The starting design was a 125-residue nanobody set against carbon storage regulator, with its CDR3 running alongside a strand of the target and its CDR1 and CDR2 resting on the neighbouring surface. All structures and outcomes here came from computational prediction, and none from measurement. Residues are numbered sequentially along each chain, not by an antibody scheme.

Target sequence: MLYIKARYMKDGVQHGREYTFGSDVIVKPGEVVSIGTAKAVVTAVDVPETEILPFREKLKKIDGKVEEE

Starting nanobody: QVQLQESGGGLVQPGGSLRLSCAASGFTFSDYDMSWVRQAPGEGREWVSYIIAFPGLTYYADSVKGRFTIARDNVKNTLYLLMDSLKSDDTAVYYCARDSSNLMVIGSTELLDVWGQGTQVTVSS

A model of the two together, with the target as the first chain:
């Protein structure tokens, strides 16, 4: 499992806090990902597991990359 | 300085409804994820519901899905829990709490950093 940071989008633009998520796929900063019905932009990758550890099993994961059109 | 104050608890019959309020002060309420947690007599704290600051996604424990609704009013700095179809198992002290962790960990009470004093909800015939 990979650890990333992302910010939810409002009207196509990043908005709000930077959250830490898990990911089963490789992503890059700037890519758009889906989380339930919401979208977010990746802001950081390779987040150290030490930031997560007590809660690793409970950390929410992104659903995946947003596919093209 | 940072404060959360719950209100709206009380005695209600099974099948009844209540709305809990949580007034926030001393911090920028709209920036923080918020949670409701309950504790029945002699039991541990049980996470109930969670709302993200943005985009306002909501999450519920299975025991309350379809009956409870979490909402926030960022103008009034107030968190709400609307409880419908109340059951005796819902009897507990209800706490609102703030999550400042920026981790997307839902259902944990360990990451909640500011807690209210609680409001008693009693569901009894």

In CDR3, Asn102 and Met104 paired their backbones with target Thr20, and Met104 also made a backbone hydrogen bond with target Lys60. Further along the loop, Val105, Glu110 and Leu111 gathered around target Phe55. CDR2 covered target Tyr8 with Phe54, Pro55 and Leu57, while Asp31 and Asp33 of CDR1 reached target Arg17 and Tyr19, respectively. Each design was a mutation of the parent sequence, meaning the best one found up to that point.

The first design carried Met104Tyr, replacing a CDR3 side chain that lay against target Tyr19, Phe21 and Lys60. It was predicted to bind worse, and the methionine stayed. No reliable pose emerged, so the idea that this interface could not accommodate a rigid ring was only an inference.

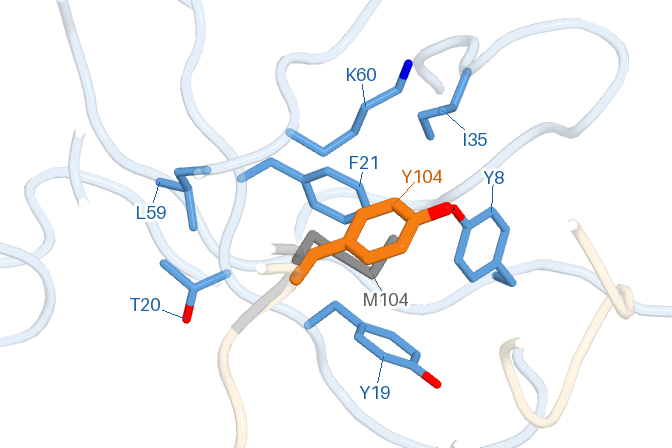
Met104Tyr among target Tyr8, Tyr19, Phe21 and Lys60, with the old side chain gray, the new one orange and the target residues blue. Dashes in these pictures mark polar contacts in a single prediction; the text counts only contacts that most of the models share.

Ser100Asn changed a CDR3 serine that only grazed target Arg17. Predicted binding was about the same, and the parent sequence was kept. The longer amide formed a hydrogen bond to Arg17, but such a bond may do little more than repay the cost of displacing water from both partners.

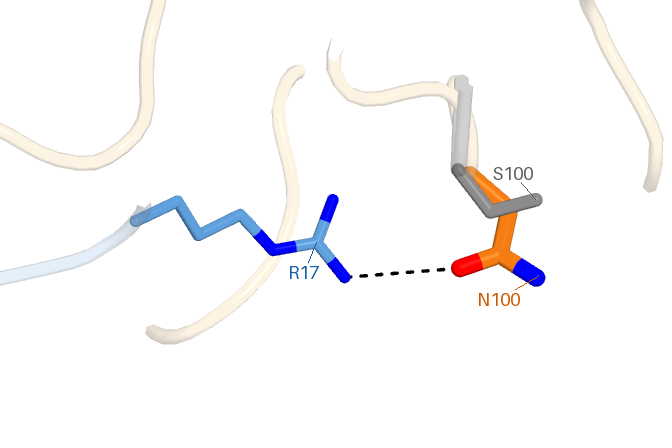
Ser100Asn beside target Arg17.

Ile106Val trimmed a CDR3 residue that had marginal contact with target Lys58. The calculation had no real preference, so the isoleucine remained. The valine settled against target Lys60, suggesting that either branched aliphatic side chain could serve near these lysines.

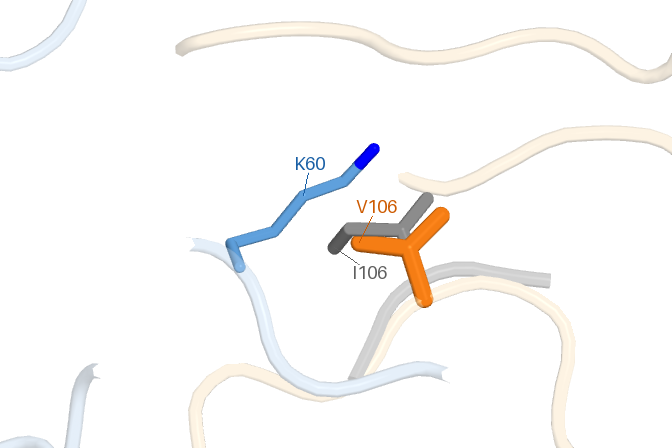
Ile106Val next to target Lys60.

In Leu111Tyr, a phenol ring replaced the CDR3 leucine that leaned on target Phe55. This design was less likely to bind, by the model, and was dropped. It could not be placed with confidence. Although aromatic rings often stack well, the space beside Phe55 may have suited a smaller, wholly nonpolar group.

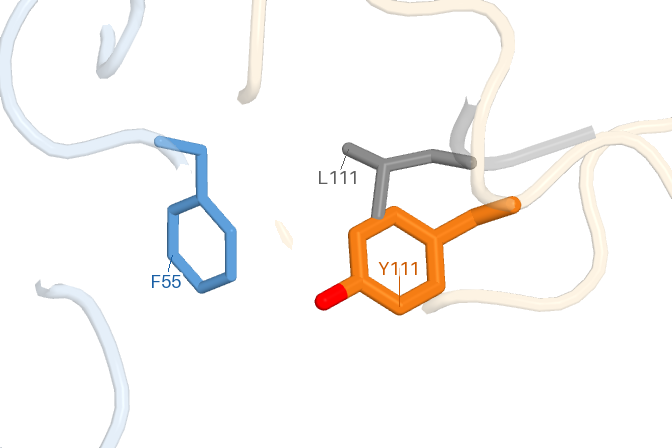
Leu111Tyr with target Phe55.

Val105Phe enlarged the CDR3 residue nestled among target Phe55, Lys58 and Leu59. The mutation was expected to reduce affinity and was not kept. There was no dependable structure to inspect, but crowding was a plausible cause, since the valine already had close neighbours.

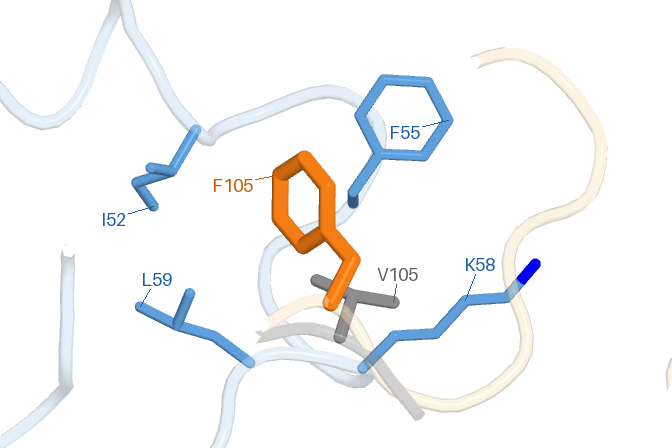
Val105Phe amid target Ile52, Phe55, Lys58 and Leu59.

In CDR2, Ile52Asp put a carboxylate where the binder's isoleucine had lightly brushed target Tyr8 and Tyr19. It was disfavored by the calculation, leaving the parent sequence unchanged. The pose was uncertain. A charge beside those rings may have been costly to desolvate, or the isoleucine may have been supporting its own loop.

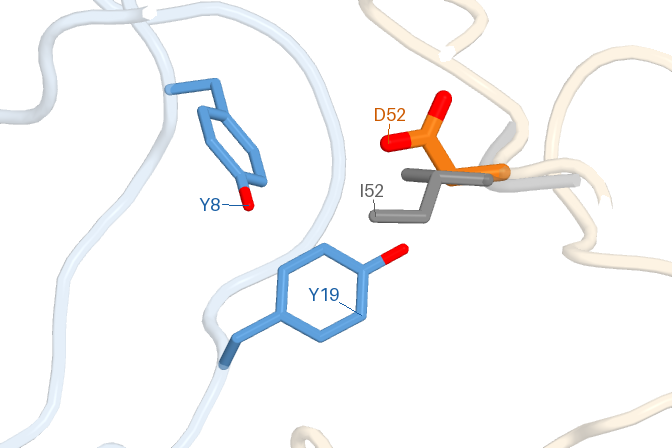
Ile52Asp near target Tyr8 and Tyr19.

Phe54Tyr added a hydroxyl to the CDR2 ring that lay across target Tyr8, Met9, Lys10 and His15. Expected affinity was essentially unchanged, and phenylalanine was retained. The tyrosine still met Tyr8, Lys10 and His15, and it hydrogen-bonded to the backbone of Met9. The ring common to both residues probably did most of the work.

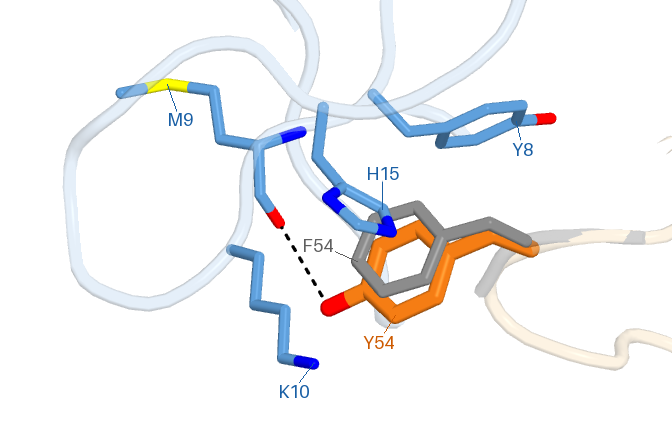
Phe54Tyr with target Tyr8, Met9, Lys10 and His15.

Asp33Lys reversed the charge of a CDR1 residue that both touched target Tyr19 and hydrogen-bonded to it. The mutation was predicted to improve binding, and this design became the parent sequence. The lysine lay against Tyr19 without the hydrogen bond, and binder Met104 lost its packing against target Lys60, so the contacts alone did not explain the gain. Perhaps a long, positively charged side chain suited the aromatic surface better than a short carboxylate.

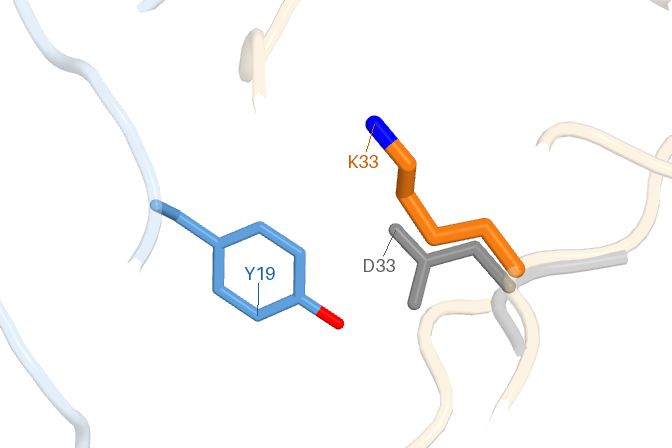
Asp33Lys beside target Tyr19.

With Lys33 in place, Leu103Pro altered the CDR3 residue that rested on target Thr20. The design was predicted to bind worse and was set aside. The proline touched target Ile52 instead of Thr20. Giving up the leucine's contact, or constraining the backbone where it paired with the target strand, could have accounted for the loss.

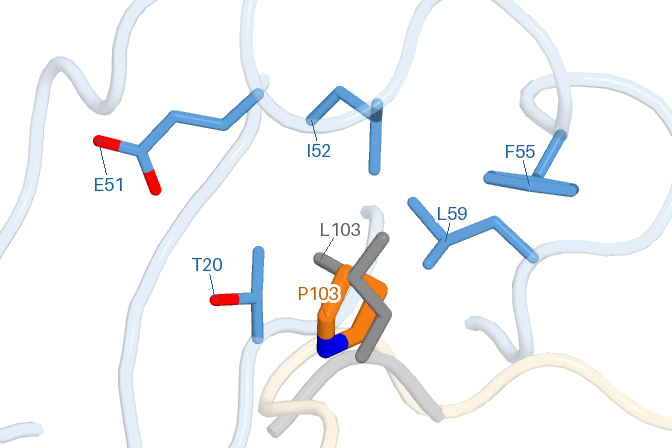
Leu103Pro among target Thr20, Ile52, Phe55 and Leu59.

Met104Pro placed a proline one position along, where methionine contacted target Tyr19 and Phe21 and shared backbone hydrogen bonds with Thr20 and Lys60. It was expected to reduce affinity sharply and was not carried forward. No trustworthy pose was found. Proline has no amide hydrogen and little reach, so it probably compromised the backbone pairing and the side-chain packing together.

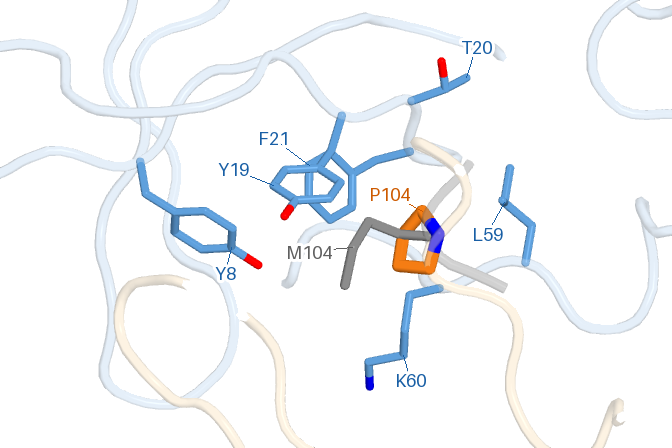
Met104Pro with target Tyr19, Thr20, Phe21 and Lys60.

Leu103Asp exchanged the leucine lying over target Thr20 for a short acid. The calculation strongly disfavored it, and the leucine stayed. The complex was too uncertain to yield contacts, but the carboxylate would have faced hydrophobic target residues, with Glu51 also nearby. Together with the proline result, this suggested a need for a sizeable nonpolar side chain on an ordinary backbone.

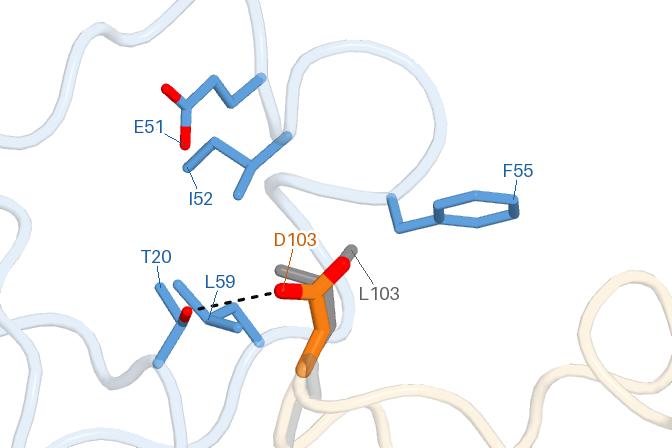
Leu103Asp near target Thr20, Glu51, Ile52, Phe55 and Leu59.

Asn102Glu introduced an acid at a CDR3 position that, in the parent sequence, held target Thr20 through a backbone hydrogen bond. It was expected to enhance affinity and joined Lys33 in the parent sequence. The glutamate kept that bond and formed a salt bridge with target Lys5, which apparently outweighed its proximity to the like charge of target Glu18. Shifts along the loop may also have mattered: binder Leu103 gained packing against target Phe55 as binder Ser108 lost it, and the backbone of binder Gly107 hydrogen-bonded to target Lys58.

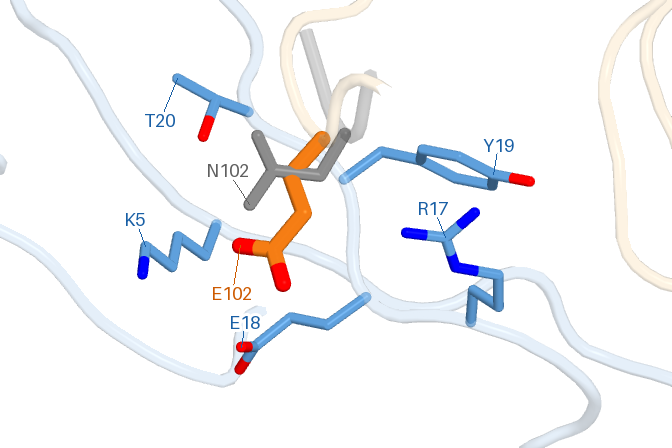
Asn102Glu with target Lys5, Glu18 and Thr20.

Met104Tyr was then made on the sequence carrying Lys33 and Glu102, in which the methionine lay against target Tyr19, Phe21 and Lys60. The design was predicted to bind better and became the parent sequence. The tyrosine preserved those contacts and the backbone bonds to target Thr20 and Lys60, while reaching target Tyr8 with both packing and a hydrogen bond. The same mutation had been disfavored in the starting design, so its value depended on context. Lys33, Glu102 or both may have seated the loop so that the ring could fit, but no design separated their roles in this.

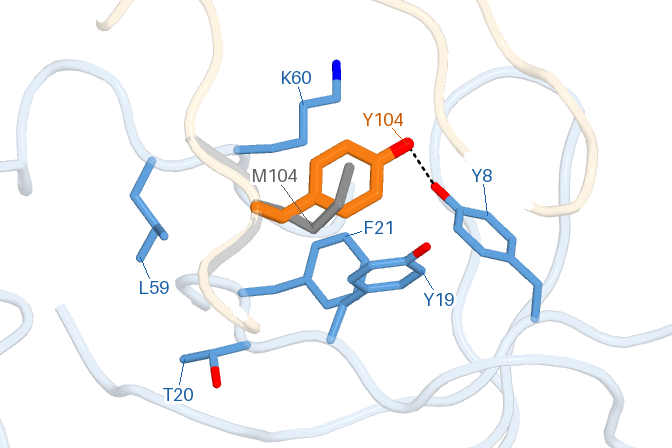
Met104Tyr surrounded by target Tyr8, Tyr19, Thr20, Phe21 and Lys60.

Phe54Asn substituted a small amide for the CDR2 ring spanning target Tyr8, Met9, Lys10 and His15. By the model, this design was far less likely to bind, and it was discarded. It gave no convincing pose. Since tyrosine had been tolerated here, the loss of broad aromatic surface was the likely cause.

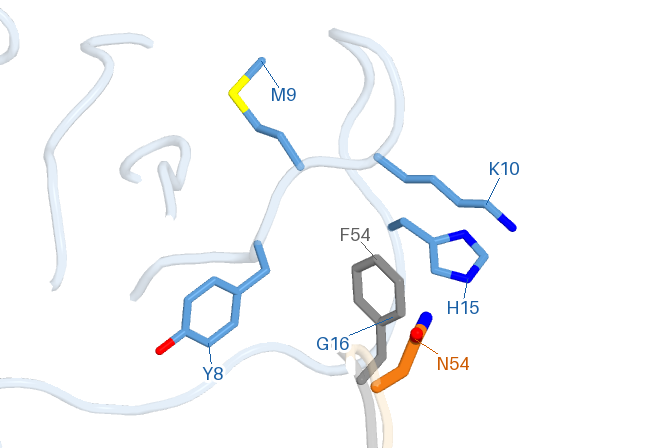
Phe54Asn, laid onto the pose of the parent sequence, with target Tyr8, Met9, Lys10 and His15.

Ser108Phe put a large ring on a CDR3 position that only skimmed target Phe55 and Lys58. It was predicted to impair binding severely, so the serine was kept. Without a credible pose the reason remained open, though the ring may have crowded the target or disturbed the shape of the loop.

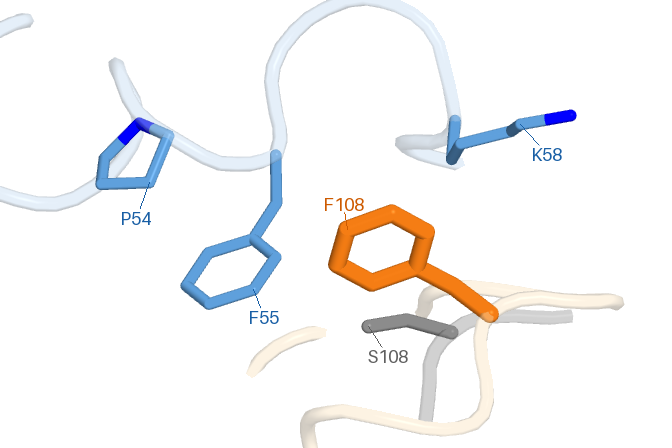
Ser108Phe near target Pro54, Phe55 and Lys58.

Pro55Leu replaced the CDR2 proline that sat against target Tyr8. This design was heavily disfavored by the calculation and went no further. The leucine touched both Tyr8 and target Lys10, but the adjacent binder Phe54 lost its contact with target Met9. The proline may have held the turn that presented Phe54, a role that added contact could not replace.

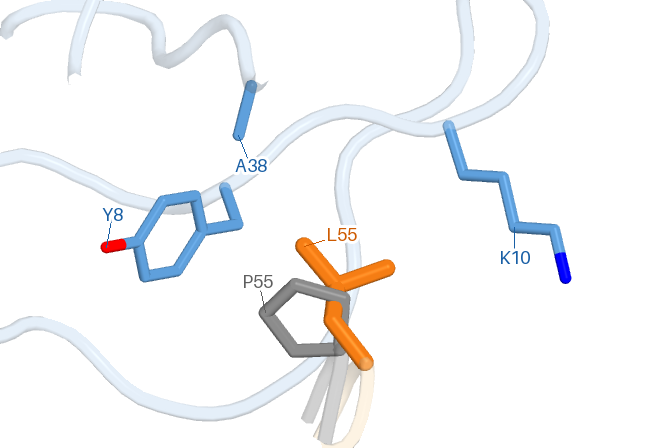
Pro55Leu with target Tyr8, Lys10 and Ala38.

Phe54Gln set a longer amide in place of the ring that covered target Tyr8, Met9, Lys10 and His15. The design was predicted to bind much worse, and the parent sequence stood. Glutamine touched His15 and hydrogen-bonded to it, but left the rest of the patch. Binder Glu102 was also no longer close to target Glu18, which evidently did not compensate. As with asparagine, a polar group seemed a poor substitute for an aromatic face.

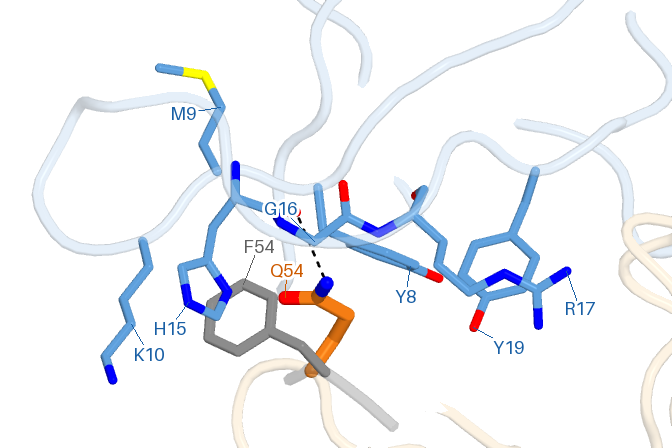
Phe54Gln beside target Tyr8, Met9, Lys10 and His15.

Asp31His changed a CDR1 residue that by now made only glancing contact with target Arg17. It was expected to reduce affinity greatly and was not adopted. The histidine's contact with Arg17 was just as slight, so the contacts offered no explanation. A lost longer-range attraction between the aspartate and the arginine was one possibility.

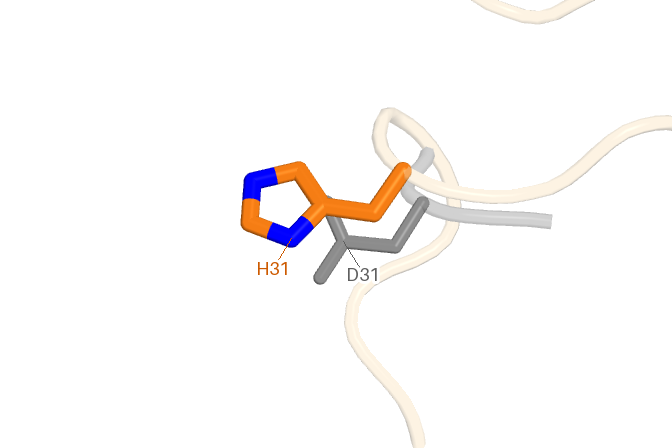
Asp31His, with no target residue close enough to be drawn.

Lys33Asp restored the original CDR1 residue where the lysine lay along target Tyr19. The model made this design far less likely to bind, and Lys33 was retained. The aspartate touched Tyr19, recovered its hydrogen bond and formed a salt bridge with target Arg17, which also bonded to the backbone of binder Ser101. These gains did not account for the outcome. Burying an acid may have been costly, particularly with Glu102 now in the binder, and the calculation preferred lysine in both backgrounds.

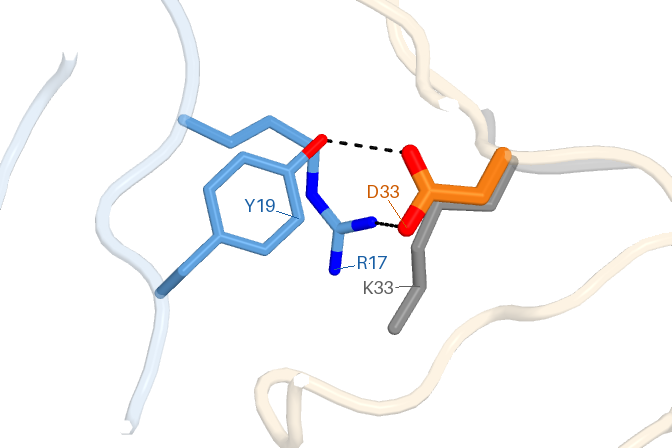
Lys33Asp with target Arg17 and Tyr19.

The best design overall combined Asp33Lys, Asn102Glu and Met104Tyr. It was predicted to bind far better than the starting nanobody, and its interface was modelled with confidence.

Final sequence: QVQLQESGGGLVQPGGSLRLSCAASGFTFSDYKMSWVRQAPGEGREWVSYIIAFPGLTYYADSVKGRFTIARDNVKNTLYLLMDSLKSDDTAVYYCARDSSELYVIGSTELLDVWGQGTQVTVSS

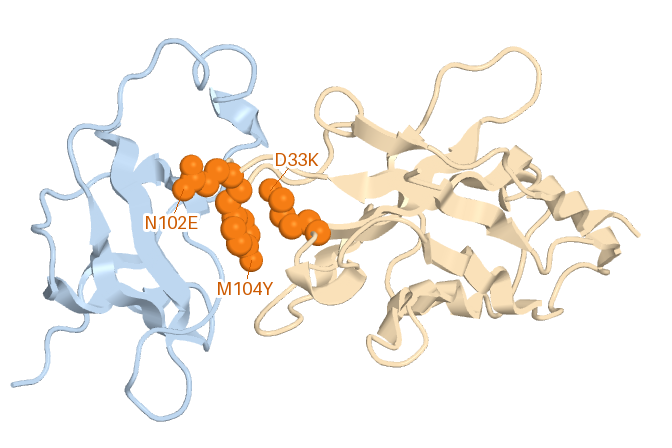
The whole final complex, with the target pale blue, the binder pale orange and the side chains that differ from the start shown as orange spheres.

Against this target, the predictions favored a CDR3 whose backbone paired with target Thr20, Lys58 and Lys60. Along that loop they favored glutamate at binder position 102 to meet target Lys5, leucine at 103 over target Thr20, Ile52 and Phe55, and tyrosine at 104 among target Tyr8, Tyr19 and Phe21, although the tyrosine was preferred only in the background containing Lys33 and Glu102. The aliphatic Val105 and Leu111 of the binder suited the surface around target Phe55. In CDR2, the calculation favored an aromatic ring at 54, proline at 55 and isoleucine at 52, all gathered on target Tyr8. In CDR1, it favored lysine at 33 against target Tyr19 and keeping aspartate at 31.

The predictions argued against proline at binder positions 103 and 104, aspartate at 33, 52 and 103, amides at 54, and aromatic bulk at 105, 108 and 111. An extra hydrogen bond was by itself a poor guide to predicted affinity, and the favored designs were ones that kept the backbone pairing and the cover over the target's aromatic residues intact.